# Nanobody variants against an Actinomycetes carrier domain-containing protein

The target was a carrier domain-containing protein from Actinomycetes.

Target sequence: MTTTEQTEAIRTQVRAYLTEELATPVADDLNIFGAGLANSLFTIQLVTYVERAFGVQVGTDELDEVHFCSVDAITAFVAAKPARSVA

Starting nanobody, numbered sequentially: QVQLVESGGGLVQAGGSLRLSCAASGIFFFIYEMAWYRQDPGKQRALVARIIDEVLTDYDDSVKGRFTISRDNAKNTVHLQMNSLKPEDTAVYYCNARHLLYRKDYWGQGTQVTVSS

The two are predicted to dock like this:
Amino acid sequence: MTTTEQTEAIRTQVRAYLTEELATPVADDLNIFGAGLANSLFTIQLVTYVERAFGVQVGTDELDEVHFCSVDAITAFVAAKPARSVA
Amino acid sequence: QVQLVESGGGLVQAGGSLRLSCAASGIFFFIYEMAWYRQDPGKQRALVARIIDEVLTDYDDSVKGRFTISRDNAKNTVHLQMNSLKPEDTAVYYCNARHLLYRKDYWGQGTQVTVSS
């Protein structure tokens, strides 16, 4: 599987998760915090989902708006992590 | 860099009101529990009120019905409305931010509240 194919698989999965949990379609570049779609409890769920679904660890200095504000941001964050596939 | 800056303390007569404010910068505000603590001389800091999001609040029994904690996630601020103040409310009040996942704490410098008879 190519790096491009891996990134698109991640994006598809993240888009599906955000669409389901926020109960609305979200554009890949929509800032979910700026749009008022996310709160503290959702943010905890999102980080937990990302760690479990993609087998990555989110460091204390990595949990921020730049990394988690959108489908695209989360996808880029996960894709930059070392390959530690869990499924 | 993380900063928590308190304001709104001062001298007030018993029965009066004060509104404390805390401006936060350098943190991703959404993932923090915000709180107000108080410290009496020679004692440990004690929780006064805490808030997650805009609705999940918890108060020390001694302030229920008199104090209200609130937060504005868009402005990165947390407030403590202090009504019906009593002399025993006199203390230094501290803003606290605690990371909901990693439990790391940040503290403000404190603001003095003095309630006279």

All structures and binding outcomes here were predicted by computer, not measured.

## Contacts across the CDR loops

The first variant, Phe28Tyr/Asp53Gly, seemed to hurt predicted binding and was dropped. In the starting design, Phe28 of CDR1 lay against the target's Phe33, Leu63, Asp64 and Glu65, while Asp53 of CDR2 hydrogen-bonded to its Ser40. The variant could not be placed reliably, leaving each edit's role unclear.

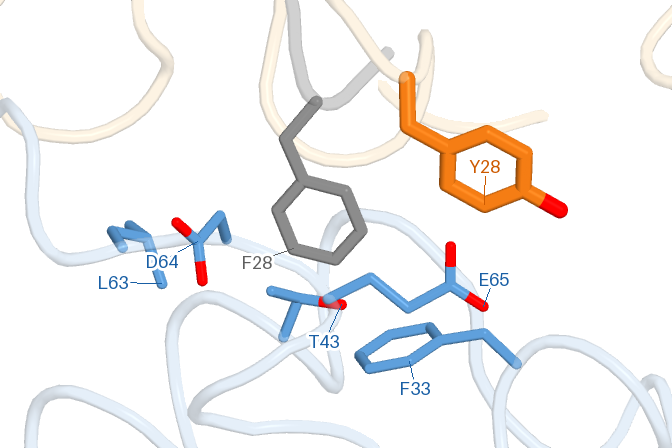
Phe28Tyr overlaid on the earlier pose near target Phe33 and Leu63, with the old side chain gray, the new one orange and target residues blue. Throughout, dashed lines are the polar contacts of just the one model drawn; the text follows the consensus of the predictions, so the two can differ.

Leu100Asn, in CDR3, was likely a setback. Leu100 had rested on the target's Ile44, and a polar amide presumably made a poor partner for that hydrocarbon, although no dependable pose emerged.

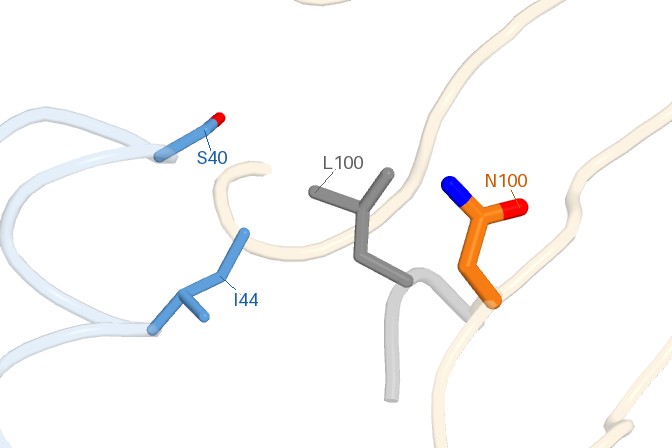
Leu100Asn overlaid on the earlier pose, beside target Ser40 and Ile44.

Phe30Leu/Tyr102Arg gave a large predicted gain and became the baseline. Leu30 kept the contacts with target Phe33 and Asn39 and the backbone hydrogen bond to Ser40, and now also packed against Ser40. In CDR3, Arg102 retained tyrosine's hydrogen bond to the target's Val58 backbone, traded packing on Thr60 for Leu63, and formed a salt bridge with Glu51. Either edit could have driven the gain. Meanwhile, the binder's Ile31 lost touch with target Ile44.

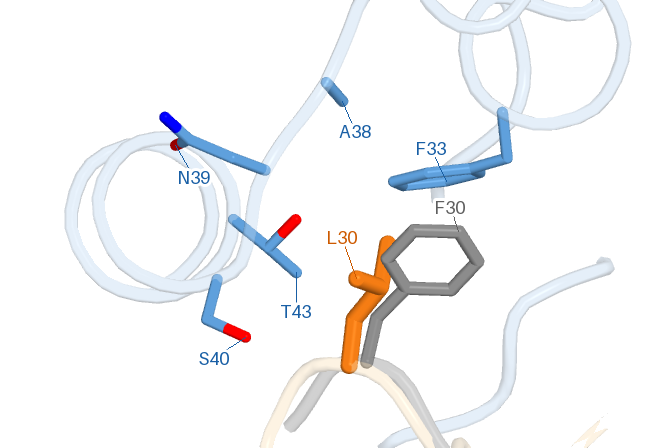
Phe30Leu beside target Phe33, Asn39 and Ser40.

With Ile31Leu, the nanobody was expected to bind more strongly, and the edit was kept. Leu31 recovered target Ile44 while holding Thr43 and Leu63, and neighbouring Leu30 reached the target's Ala38. Moving the side-chain branch one carbon outward apparently suited this largely nonpolar patch.

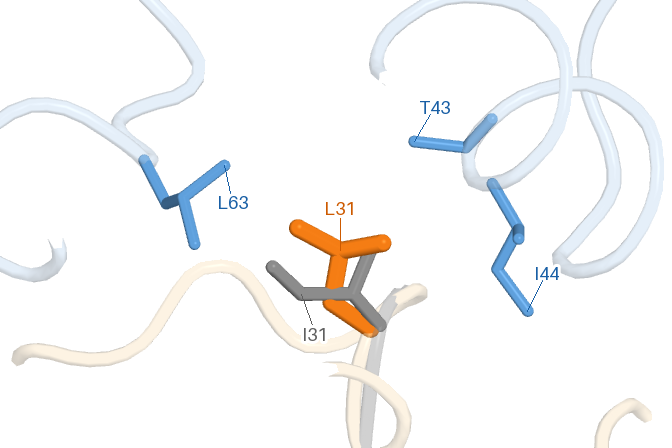
Ile31Leu against target Thr43, Ile44 and Leu63.

When Phe28Met/His99Tyr was introduced, predicted binding declined sharply. By then the Phe28 ring also touched target Thr43 and Phe68, whereas His99 of CDR3 only grazed Leu63. Flexible methionine may have replaced the ring poorly, but the pose was uncertain and the edits inseparable.

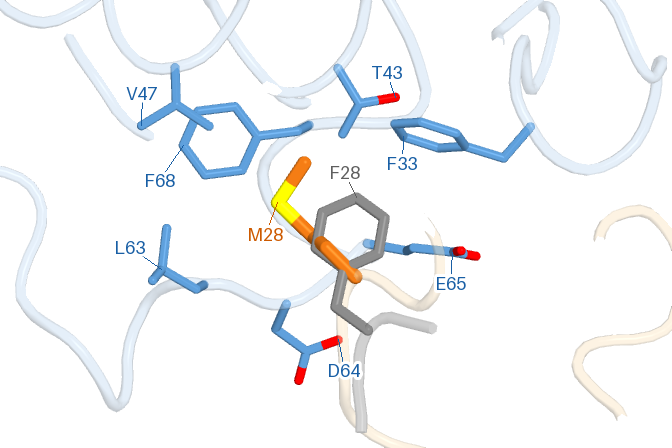
Phe28Met near target Phe33, Leu63 and Phe68.

The verdict on Leu30Phe/Asp53Thr was reduced binding in the model. Phenylalanine kept leucine's contacts and added target Thr43, but Thr53 lost aspartate's hydrogen bonds to Ser40 and its contact with Asn39. The binder's Glu54 took these over, yet apparently could not offset the edits, and Leu101 left target Ile44.

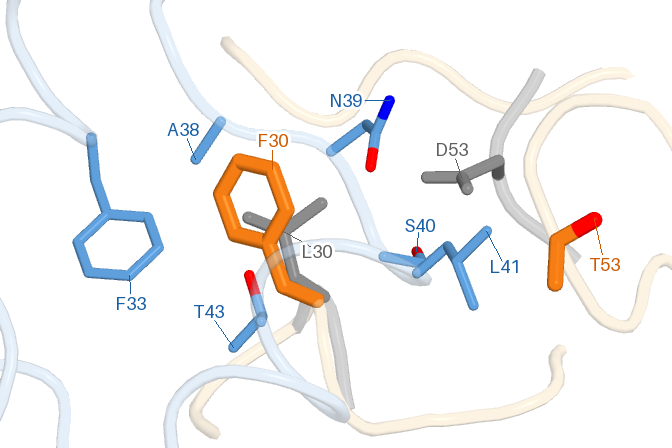
Leu30Phe/Asp53Thr around target Phe33, Asn39 and Ser40.

## CDR3 and the surface from target Ile44 to Leu63

Leu101Asn seemed to hurt predicted binding badly. Leucine had covered Ile44 and Val47 on a target helix, whereas asparagine merely brushed Ile44 and Thr48. As at position 100, a polar group probably could not replace hydrophobic packing. The binder's Asp53 also lost part of its hold on target Asn39 and Ser40.

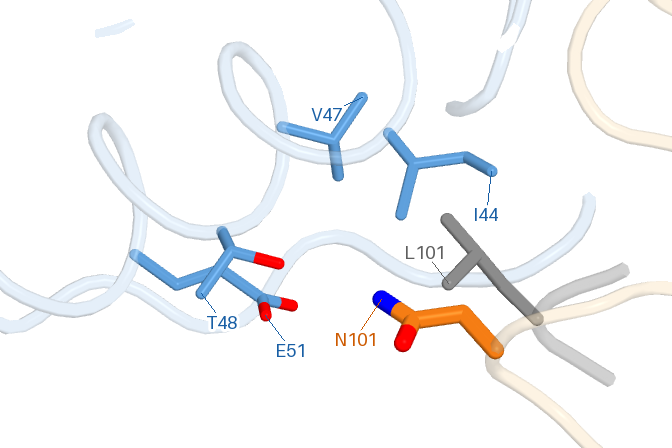
Leu101Asn beside target Ile44, Val47 and Thr48.

His99Phe/Arg102Met was likely a major setback. Phe99 packed more closely on target Leu63, but Met102 scarcely reached Thr60, giving up the Glu51 salt bridge and the hydrogen bonds to Val58 and Thr60. Leu101 also came off target Val47. Losing arginine's polar tip was a plausible cause, though not an isolated one.

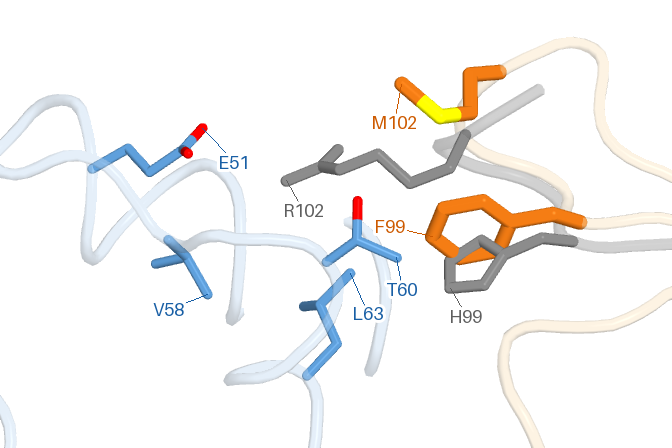
His99Phe/Arg102Met near target Glu51, Val58, Thr60 and Leu63.

Lys104Asn produced a predicted loss relative to the baseline. Lysine had only skimmed the target's Thr60 and Asp61, and asparagine skimmed Thr60 alone. Such faint contacts explained little, although a positive charge may have helped near this acidic surface.

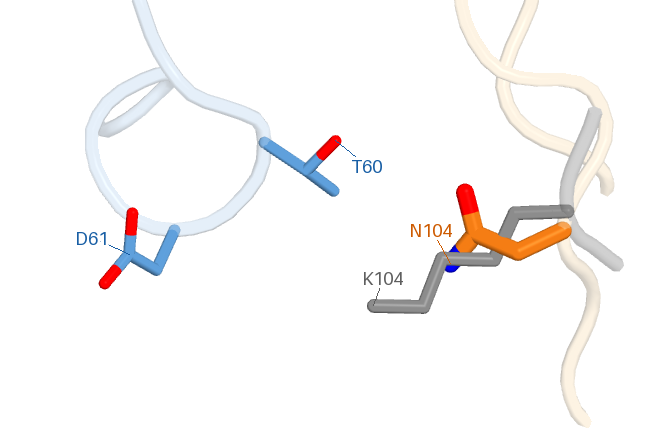
Lys104Asn near target Thr60 and Asp61.

## CDR1 and CDR2, with their CDR3 partners

With Phe28Lys/Leu30His, the nanobody was expected to bind far less strongly. Both original side chains had packed against the target's Phe33, and charged or polar replacements probably suited that ring poorly. No trustworthy pose was available to check this.

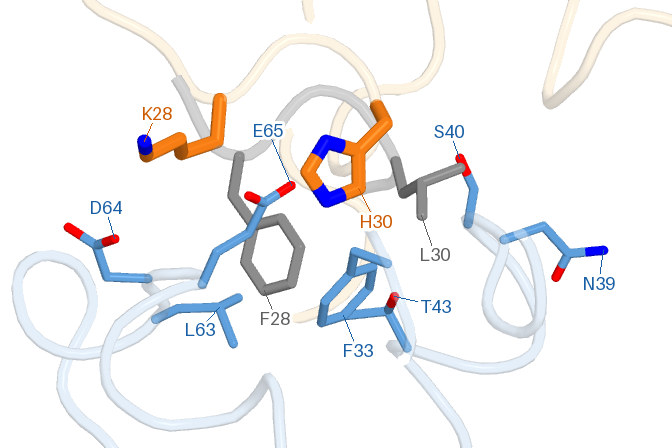
Phe28Lys/Leu30His around target Phe33, Ser40 and Leu63.

When Asp53Ser/Arg102Thr was introduced, modelled binding fell steeply. Ser53 made only glancing contact with target Ser40, and Thr102 kept just the packing on Thr60. Both shorter side chains lost their predecessors' hydrogen bonds, the salt bridge disappeared, and the binder's Leu101 lifted off target Ile44 and Val47.

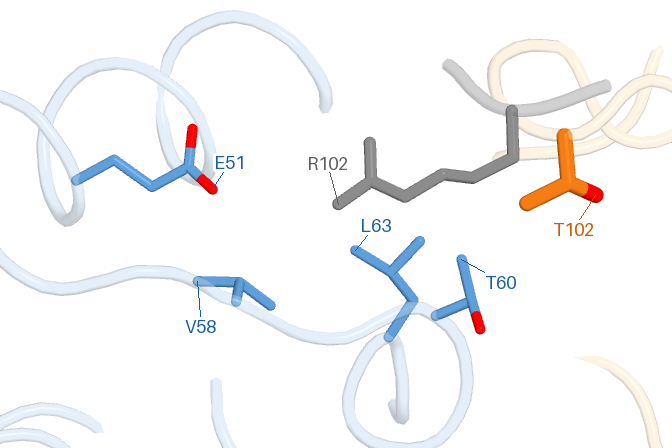
Arg102Thr with target Glu51, Val58, Thr60 and Leu63.

The computed verdict on Arg102Phe was reduced binding. The ring still lay on target Thr60 and Leu63 but could form neither the hydrogen bonds nor the salt bridge, and Leu101 lost target Val47. This single edit suggested that packing alone was insufficient at position 102.

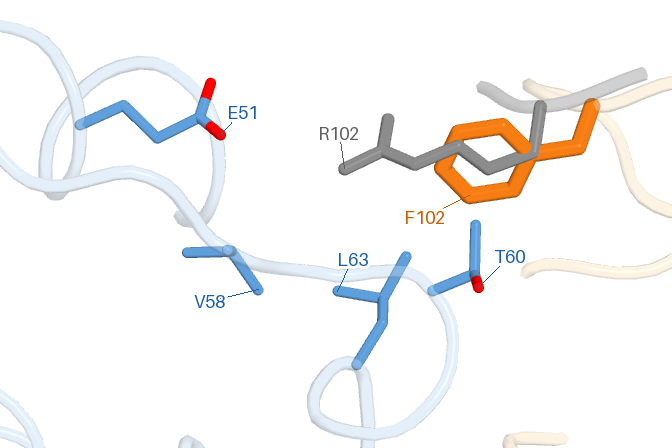
Arg102Phe with target Glu51, Val58, Thr60 and Leu63.

Val55Glu, in CDR2, seemed to help predicted binding and joined the baseline. Neither residue touched the target consistently. The binder's Asp53 exchanged its hydrogen bond with the target's Ser40 side chain for one with the Leu41 backbone, and Arg102 lost its salt bridge to target Glu51. The contacts did not clearly explain the gain, but they implied that the salt bridge was dispensable.

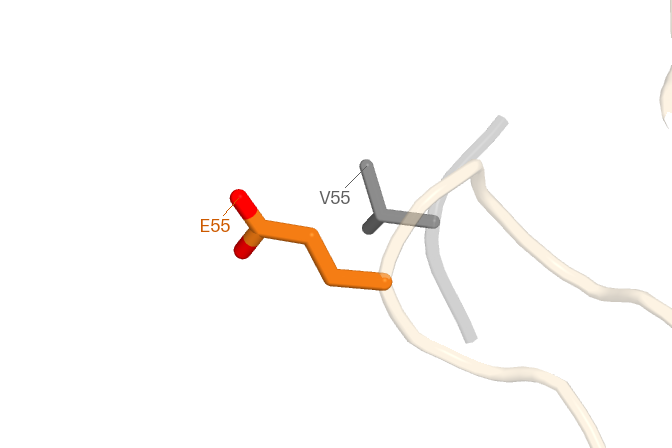
Val55Glu, with the old binder overlaid on the new pose and no target residue close enough to draw.

Leu31Ile/Lys104Glu was likely a large step back. Restoring isoleucine gave up target Ile44 and Leu30's contact with Ala38, reversing the earlier gains. Glu104, like lysine, hardly touched target Thr60, but its reversed charge may have added a penalty near acidic residues.

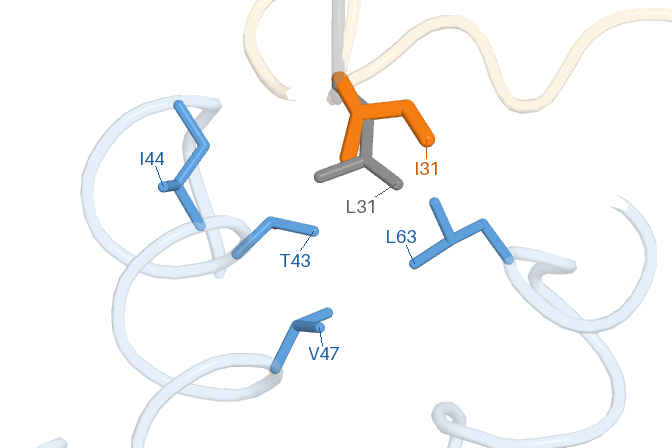
Leu31Ile beside target Thr43, Ile44 and Leu63.

Leu30Ile/Leu101Phe gave a large predicted loss against the baseline. Ile30 retained all of leucine's partners, while Phe101 kept target Ile44 but lost Val47. The binder's Leu31 and Leu100 both came away from Ile44, and Asp53 stopped packing on target Ser40. The bulkier ring may have crowded the helix face, though Ile30 could have contributed.

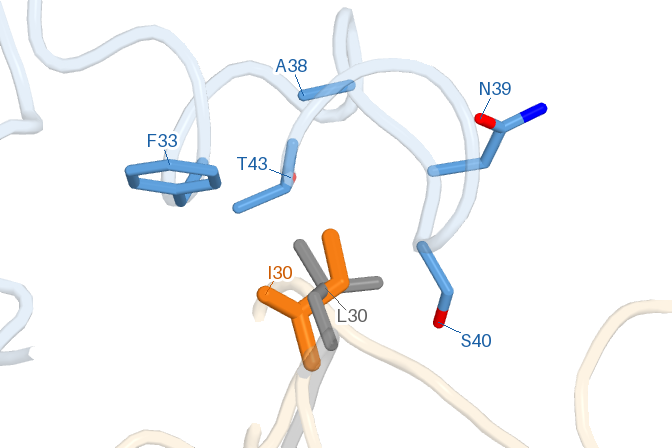
Leu30Ile beside target Phe33, Asn39 and Ser40.

With Phe28Trp/Leu56Asn, binding was expected to weaken. Tryptophan spread further, adding target Val47, Leu63 and Phe68, and Asn56 grazed Leu41, where this baseline's Leu56 had no persistent contact. However, the binder's Asp53 lost its packing on target Asn39 and Ser40 and its bond to the Ser40 backbone. Extra contact in one loop apparently did not repay losses in another.

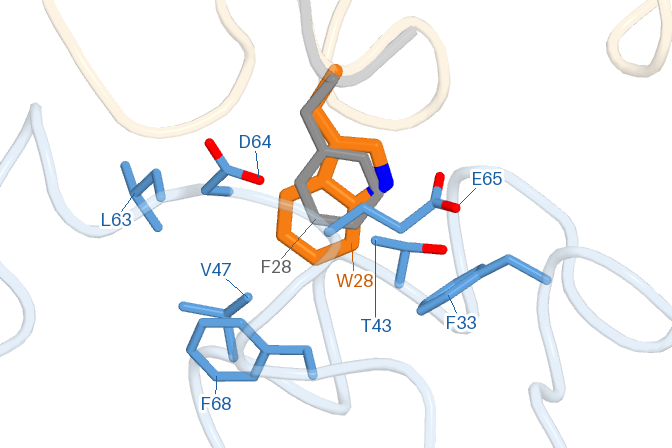
Phe28Trp among target Phe33, Val47, Leu63 and Phe68.

When Phe28Leu/Arg102Ile was introduced, predicted binding dropped markedly, and the model found no convincing pose. The edits removed both the ring against target Phe33 and the hydrogen-bond donor to Val58 and Thr60, so either could have been responsible.

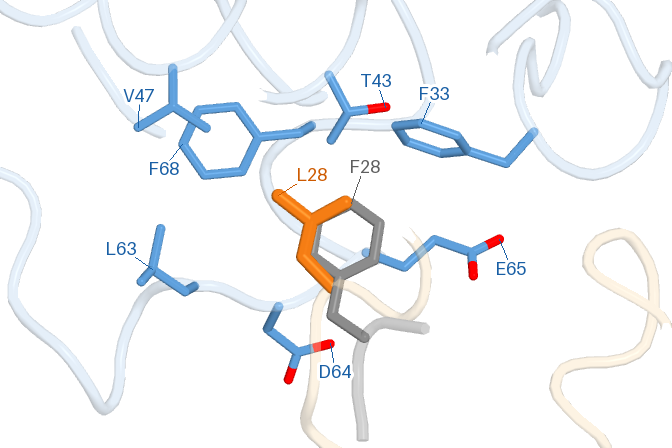
Phe28Leu near target Phe33, Thr43 and Leu63.

The verdict on Leu31Phe was greatly reduced binding in the model. The ring reached target Val47 but abandoned Ile44. Nearby, the binder's Phe28 lost target Thr43 and Asp64, and Leu30 lost Ala38, suggesting that phenylalanine was too bulky here and unsettled CDR1.

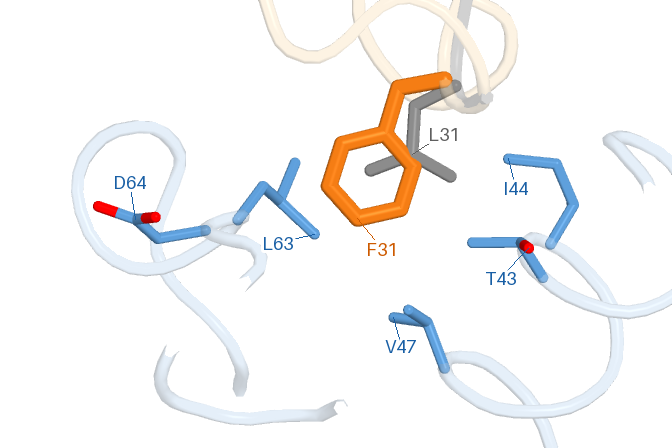
Leu31Phe among target Thr43, Ile44, Val47 and Leu63.

Glu54Pro/Arg103Pro seemed to help predicted binding and was kept. Neither position made lasting target contact before or after, so contacts offered no direct explanation. Proline restricts the backbone and might have steadied CDR2 beside Asp53 or CDR3 beside Arg102, but neither edit was tried alone.

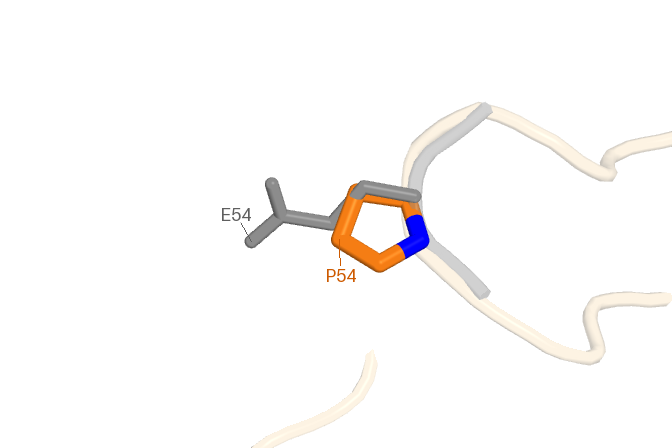
Glu54Pro, with no target residue close enough to draw.

## The assembled interface

That variant was the best overall, carrying Phe30Leu/Ile31Leu/Glu54Pro/Val55Glu/Tyr102Arg/Arg103Pro. It was predicted to bind far better than the starting nanobody, with a confidently modelled interface.

Final sequence: QVQLVESGGGLVQAGGSLRLSCAASGIFFLLYEMAWYRQDPGKQRALVARIIDPELTDYDDSVKGRFTISRDNAKNTVHLQMNSLKPEDTAVYYCNARHLLRPKDYWGQGTQVTVSS

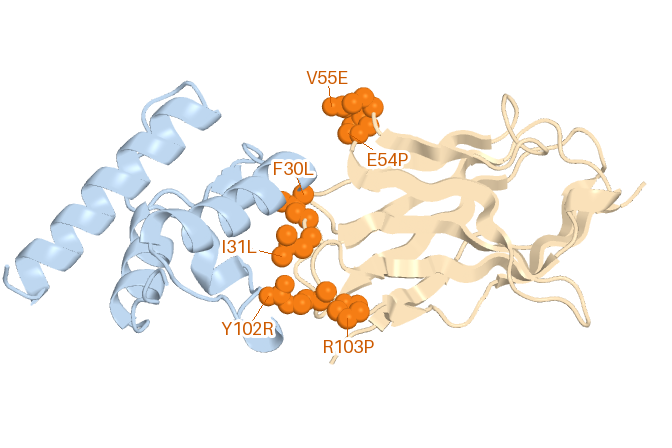
The final complex, with the target pale blue, the binder pale orange and side chains that differ from the start as orange spheres.

The predictions favored a hydrophobic centre of well-matched shape. In CDR1, that meant Phe28 and Leu30 against the target's Phe33, and Leu31 spanning its Thr43, Ile44 and Leu63, where both isoleucine and phenylalanine fared worse. Every variant replacing Phe28 lost ground, although each carried a second edit. In CDR3, Leu100 and Leu101 covered target Ile44, with Leu101 also reaching Val47.

Around this centre, the predictions favored hydrogen bonds to the target's backbone: Asp53 to Ser40 and Leu41, and Arg102 to Val58, alongside its bond to Thr60. The binder's backbone at positions 30 and 52 also bonded to target Ser40, and Leu56 rested on Leu41. Away from close contact, Glu55, Lys104 and the proline pair were preferred for less certain reasons. The changes to avoid were polar residues in place of the CDR3 leucines, rings at positions 31 and possibly 101, and side chains at 53 or 102 that could not maintain those hydrogen bonds.